# Interface mutations in a minibinder against a nucleoside diphosphate kinase-like protein

The target is a nucleoside diphosphate kinase-like domain-containing protein from Bacteria candidate phyla.

Target sequence: MYKERTDLTYSYIKAENGMENAEEILRRLQEAGFKIIGQKLFRYTETTAKDLYGEHEGKHFYERLMTFTCSADVIALVLQKDNAVEAWRDFIGDTKKPAEGTIRYLFQIPNDGEKNVVHGTDKPERVREEALTPFPELAYLWE

Starting binder sequence: QNRPPTEAERLELEREQSRLTLEAVKLKKQLDRARAAGDPAAAEIRAEFERVEEQNREVQRRINQ

Nothing here is measured in a laboratory: every structure is computed, and every effect is judged from the predicted interface.

## Contacts along the target's strand and neighbouring helix

The first mutant combines p.Glu14Pro and p.Ile63Val, and its predicted effect on binding is unfavorable. Binder Glu14 hydrogen-bonds to target Gln30 and the Ile36 backbone, whereas Pro14 only grazes Gln30. Binder position 63 makes marginal contact either way. The lost bonds, and proline's tendency to disturb helices, are plausible causes.

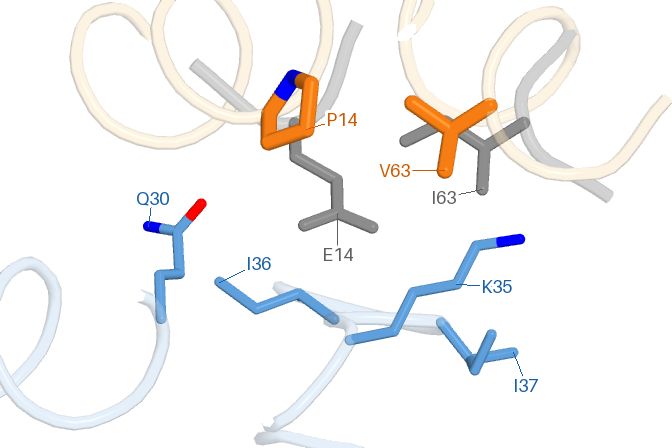
Close-up of p.Glu14Pro and p.Ile63Val, with old side chains gray, new ones orange, and target Gln30, Lys35, Ile36 and Ile37 blue. These views use one predicted model apiece and draw its polar contacts as dashes; the text counts only contacts that most of the models share.

Applied to the starting binder, p.Leu22His, p.Lys28Asn and p.Phe49Tyr yield a far looser predicted complex. In the incumbent, Leu22 lies against target Ala22, Glu23 and Leu26, Lys28 forms a salt bridge with target Asp73, and Phe49 meets target Leu41. The mutant cannot be placed reliably, perhaps because it sacrifices both nonpolar surface and a charge pair.

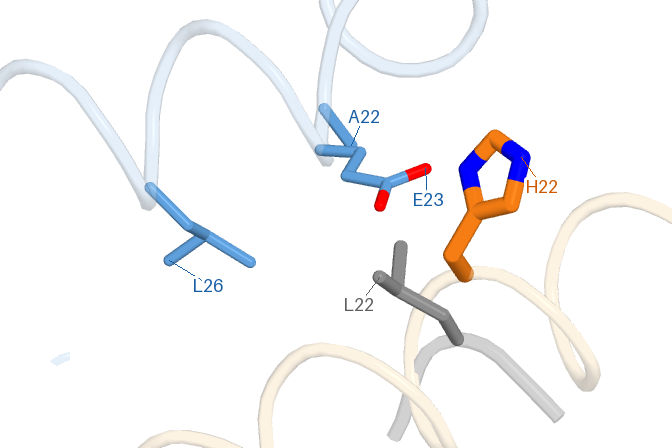
The p.Leu22His site beside target Ala22, Glu23 and Leu26.

The p.Phe49Leu, p.Ile63Tyr mutant outperforms the incumbent in modelled binding, and both mutations are carried forward. On the binder's second helix, Tyr63 rests against target Ile37, which isoleucine scarcely reached, while Leu49 largely withdraws from target Leu41. Binder Ala24 now meets that leucine, and binder Asn56 bonds to the target Gln39 backbone. The aromatic ring's reach may help, as may closer seating around the smaller residue 49.

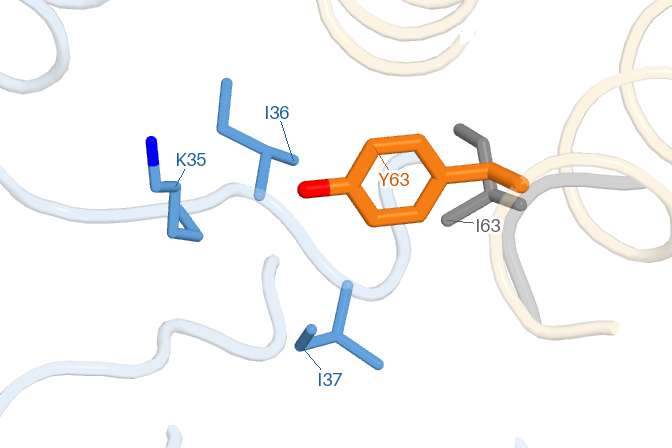
The p.Ile63Tyr site beside target Lys35, Ile36 and Ile37.

With p.Leu22Tyr and p.Asn56Gln, the design is expected to bind worse. Tyr22 keeps contact with target Glu23 but not Leu26, and Gln56 loses the bond to the target Gln39 backbone. Binder Ser18 also switches its hydrogen bond from target Gln39 to Gln30, suggesting that the larger side chains unsettle the fit along the strand.

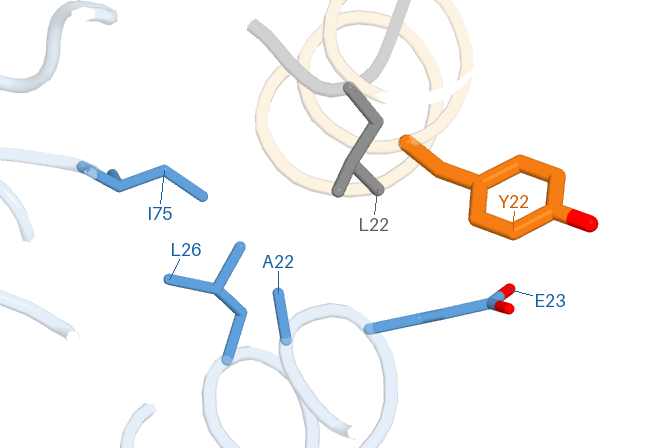
The p.Leu22Tyr site with target Ala22, Glu23, Leu26 and Ile75.

The mutant carrying p.Gln17Met, p.Leu49Phe and p.Gln60Phe is classified as strongly affinity-reducing in the prediction. Met17, like the glutamine in this incumbent, only brushes the target. Phe49 regains target Leu41, and Phe60 trades a hydrogen bond to target Glu137 for packing against Glu137 and Leu138. However, binder Thr21 loses target Lys40 and binder Ala24 loses target Leu41, so the added bulk may prop the first helix away.

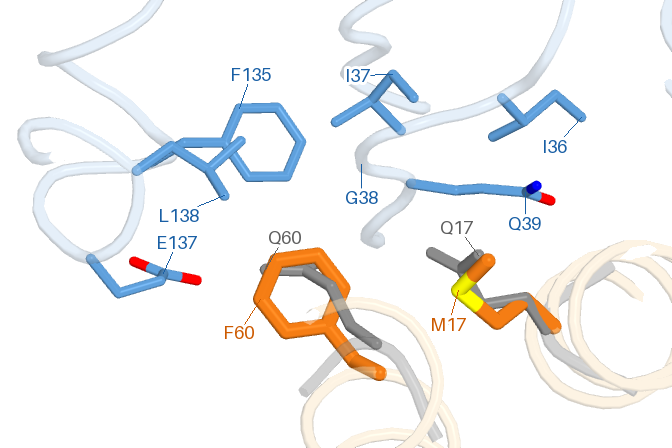
The p.Gln60Phe and p.Gln17Met sites with target Ile36 to Gln39, Glu137 and Leu138.

## The Gln30 and Gly38 sites of the target

Bearing p.Glu14Asp and p.Leu22Ala, the binder is predicted to associate far less readily than the incumbent. No dependable binding arrangement emerges. Both side chains are shortened: aspartate may not span target Gln30 and Ile36, and alanine offers little to replace leucine against target Glu23 and Leu26.

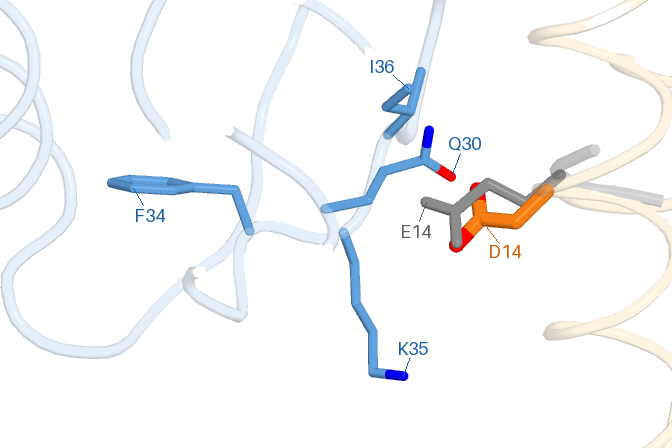
The p.Glu14Asp site with target Gln30, Phe34, Lys35 and Ile36.

For p.Glu14Ile with p.Ala24Lys, the computed effect on binding is highly unfavorable. The mutant's position on the target is uncertain. Isoleucine cannot reproduce glutamate's side-chain hydrogen bonds, and lysine brings length and charge where alanine sat against target Leu41, so either could be responsible.

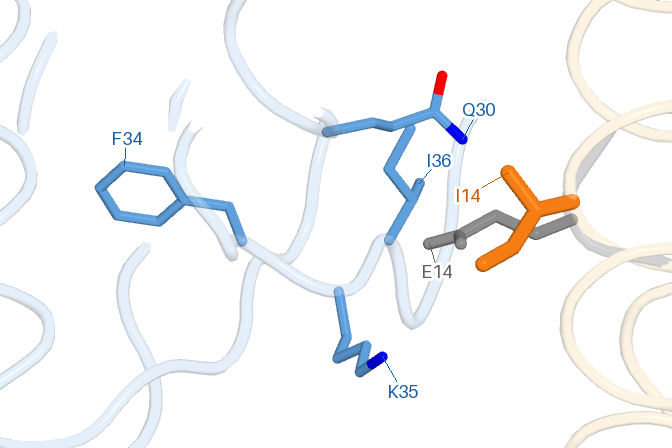
The p.Glu14Ile mutation overlaid on the incumbent's pose, near target Gln30, Lys35 and Ile36.

Together, p.Ser18Thr, p.Glu53Gln and p.Gln60Ile yield a tighter predicted binder, which becomes the incumbent. Thr18 preserves the hydrogen bond to target Gln39, and Gln53 remains at the fringe of target Leu41. Ile60 still covers target Gly38 but gives up the bond to Glu137. New hydrogen bonds join binder Thr21 to the target Gln39 backbone, and the binder Asn64 backbone to target Tyr140. A compact nonpolar residue may suit the surface that glycine leaves exposed, although its contribution is not isolated.

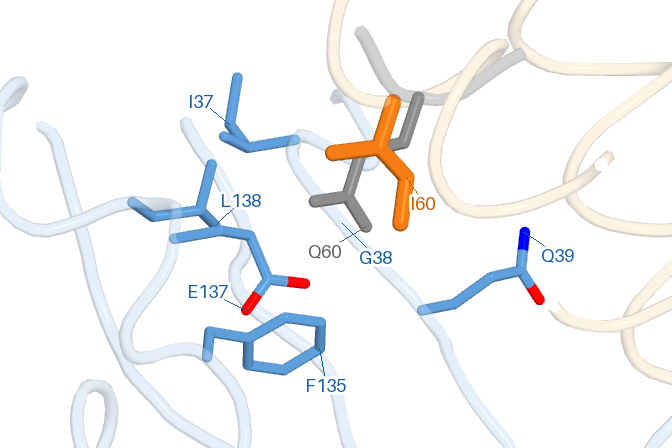
The p.Gln60Ile site with target Ile37, Gly38, Gln39 and Glu137.

## The target surface around Gln39, Leu41 and Asp73

In predicted binding, the p.Gln17Tyr, p.Thr21Glu mutant falls far below the incumbent. Binder Gln17 bonds to the backbone of target Ile36 and Gln39 in the incumbent, while binder Thr21 nestles among target Gln39, Lys40 and Ile75. The mutant has no trustworthy pose. A bulky ring and a longer, charged side chain probably fit this close approach poorly.

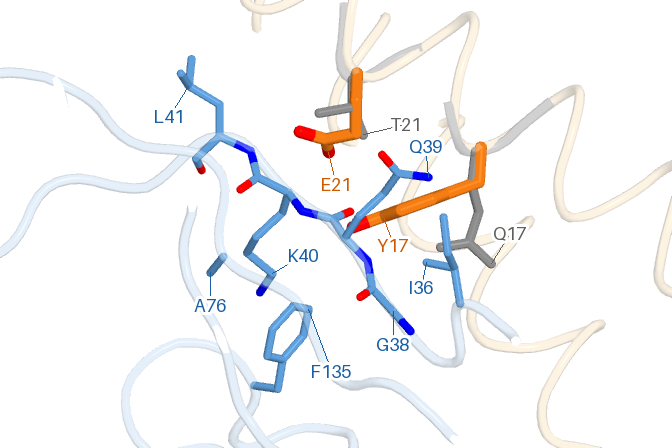
The p.Thr21Glu and p.Gln17Tyr mutations overlaid on the incumbent's pose, near target Ile36 and Gly38 to Leu41.

The p.Ala24Val, p.Leu49Phe mutant is expected to bind much worse. Local contacts do not explain this, since Val24 still meets target Leu41 and residue 49 still only skims it. Farther along the helix, binder Glu14 loses both its hydrogen bonds and binder Gln17 loses its bond to target Ile36, hinting that extra volume shifts the helix.

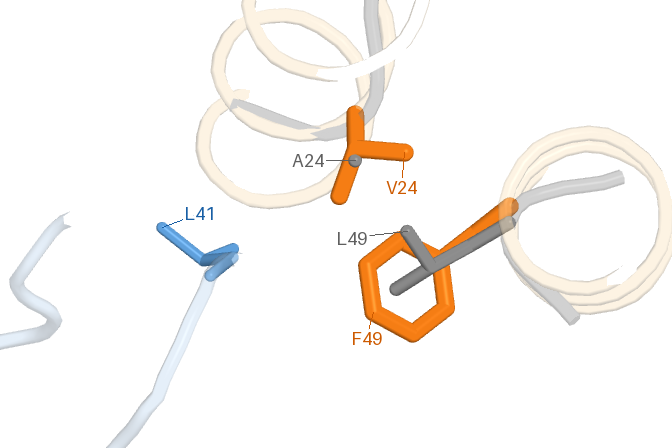
The p.Ala24Val and p.Leu49Phe sites beside target Leu41.

The combination of p.Lys28Leu, p.Ile60Pro and p.Tyr63Arg is classed as sharply reducing predicted affinity. Leu28 touches target Asp73 but cannot form the salt bridge, Pro60 leaves target Gly38, and Arg63 gives up target Ile37 without finding a stable partner. Binder Gln17 and Thr21 also lose their bonds to the target backbone. Proline may compound the direct losses by distorting the second helix.

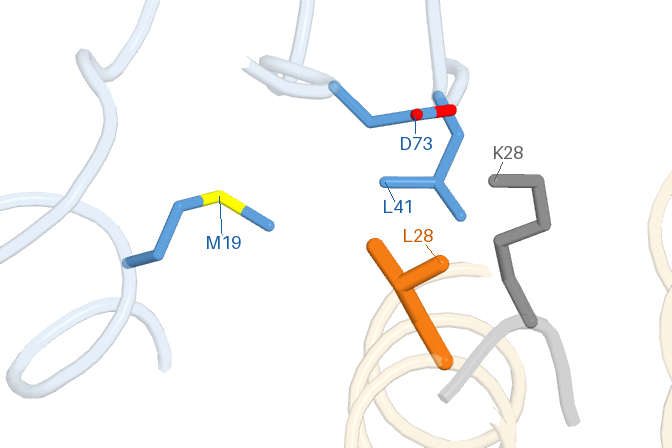
The p.Lys28Leu site with target Met19, Leu41 and Asp73.

## The binder's first helix and the end of its second

A binder with p.Glu14Asp and p.Ala24Leu is modelled as associating far less readily than the incumbent. Its placement is unresolved. Aspartate keeps the charge but may fall short of target Gln30 and Ile36, while leucine may crowd target Leu41.

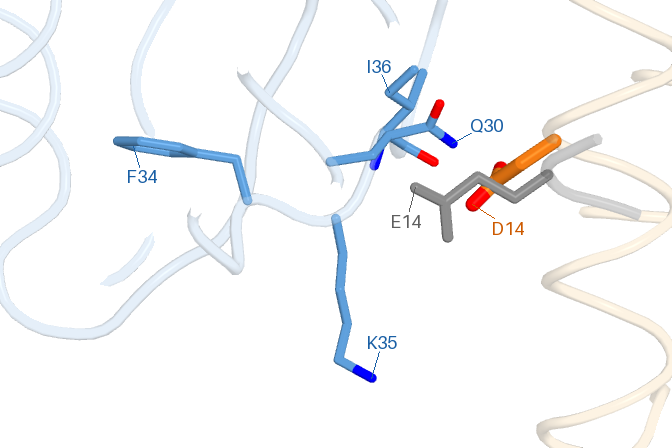
The p.Glu14Asp site facing target Gln30 and Phe34 to Ile36.

The predicted effect of p.Glu14Trp with p.Leu22Arg is strongly unfavorable. Trp14 lies against target Arg27 instead of bonding to Gln30 and Ile36, and Arg22 forms a salt bridge with target Glu23. The binder shifts, and its Gln17 loses both bonds to the target backbone. The new charge pair apparently cannot compensate for the altered alignment.

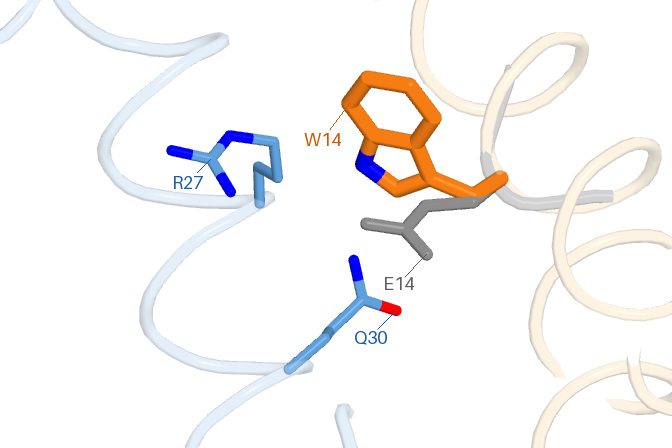
The p.Glu14Trp site near target Arg27 and Gln30, with the old binder overlaid on the new pose.

Introducing p.Leu22Val, p.Ala24Leu and p.Ile60Arg yields a much looser binder in the prediction. The original residues contact target Glu23, Leu41 and Gly38, respectively, but the new contacts cannot be assigned with confidence. Valine's weaker helix preference, crowding at position 24 and a long charged side chain at position 60 are all possible causes.

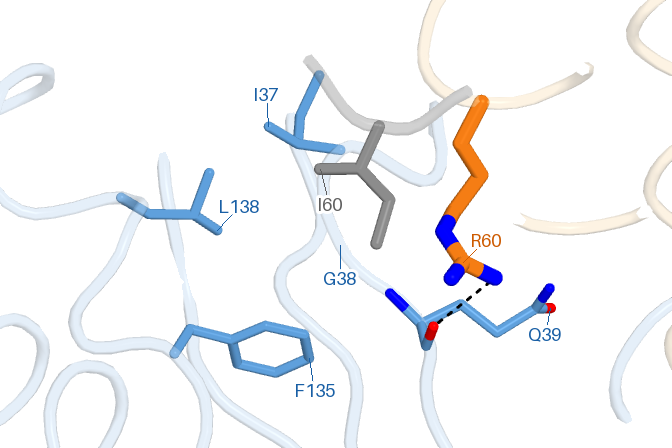
The p.Ile60Arg site with target Ile37 to Gln39, Phe135 and Leu138.

Computed binding of the p.Glu14His, p.Asn64Asp mutant trails the incumbent by a wide margin. His14 retains the bond to the target Ile36 backbone but not that to Gln30. Asp64 rests against target Tyr140 without asparagine's hydrogen bonds to Tyr140 and Ile37. Loosening polar anchors on both helices may account for the drop.

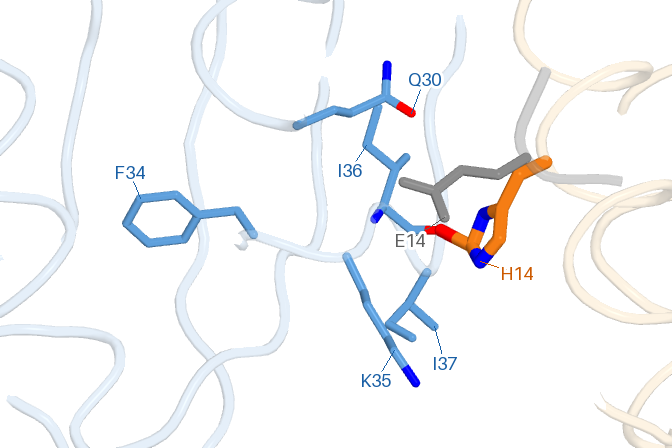
The p.Glu14His site with target Gln30 and Phe34 to Ile37.

With p.Glu14Gly and p.Thr21Asn, association is predicted to occur far less readily than for the incumbent. No convincing pose is found. Glycine removes the side chain linking target Gln30 and Ile36 and tends to destabilize helices. Asparagine lacks the threonine methyl group that may suit target Ile75.

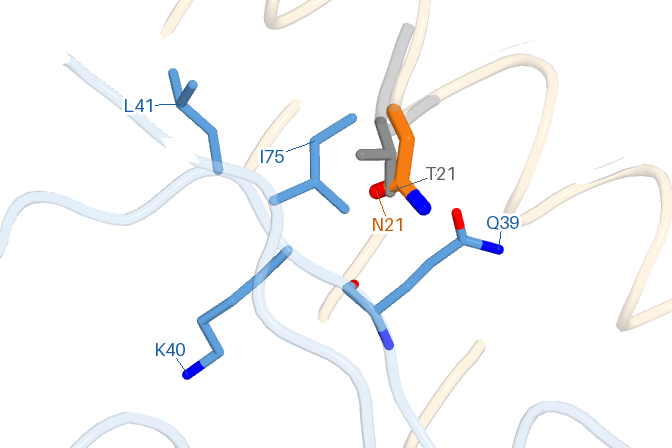
The p.Thr21Asn mutation overlaid on the incumbent's pose, near target Gln39, Lys40, Leu41 and Ile75.

The p.Leu22Tyr, p.Val25Thr, p.Leu49Tyr mutant is classified as greatly lowering modelled affinity. Its contacts remain uncertain. Threonine places a hydroxyl where binder Val25 meets the nonpolar target residues Met19 and Ile75, and the tyrosines may be too large beside target Glu23 and Leu41.

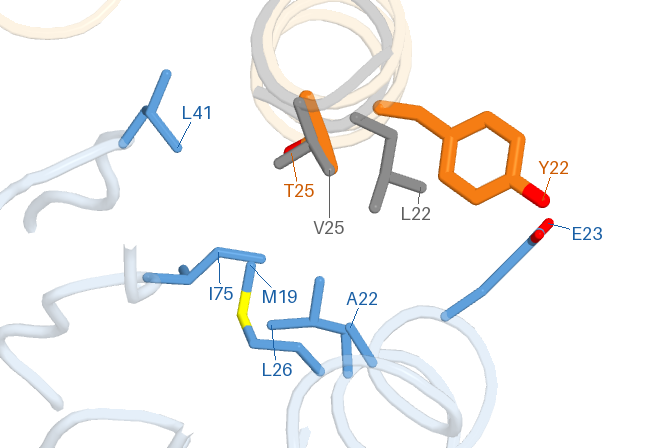
The p.Val25Thr and p.Leu22Tyr mutations overlaid on the incumbent's pose, near target Met19, Glu23, Leu26 and Ile75.

## The interface as a whole

The best design carries p.Ser18Thr, p.Phe49Leu, p.Glu53Gln, p.Gln60Ile and p.Ile63Tyr. It is predicted to bind better than the starting binder, with a confidently modelled interface.

Final binder sequence: QNRPPTEAERLELEREQTRLTLEAVKLKKQLDRARAAGDPAAAEIRAELERVQEQNREVIRRYNQ

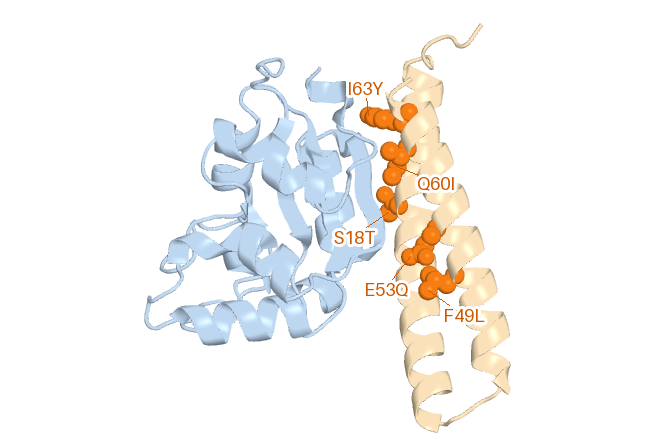
The final complex, with the target pale blue, the binder pale orange and side chains that differ from the start as orange spheres.

The predictions favor a binder that hydrogen-bonds along the target strand from Ile36 to Gln39. Binder Glu14, Gln17, Thr21, Asn56 and Asn64 engage its backbone, Glu14 also reaches target Gln30, and a small hydroxyl residue at binder position 18 bonds to target Gln39.

Around this polar core, they favor closely fitted nonpolar residues: binder Leu22 by target Glu23, Ala24 by target Leu41, Val25 by target Met19 and Ile75, and Ile60 over target Gly38. An aromatic residue at binder position 63 reaches target Ile37, and binder Lys28 supplies a positive partner for target Asp73.

Because every mutant combines changes, preferences at single positions remain inferences. With that limit, the predictions argue against replacing binder Glu14, Thr21 or Leu22, enlarging Ala24, putting an aromatic ring at position 49, or introducing proline into either helix. Extra packing or a new salt bridge does not appear worthwhile when it unseats the binder's first helix from the target strand.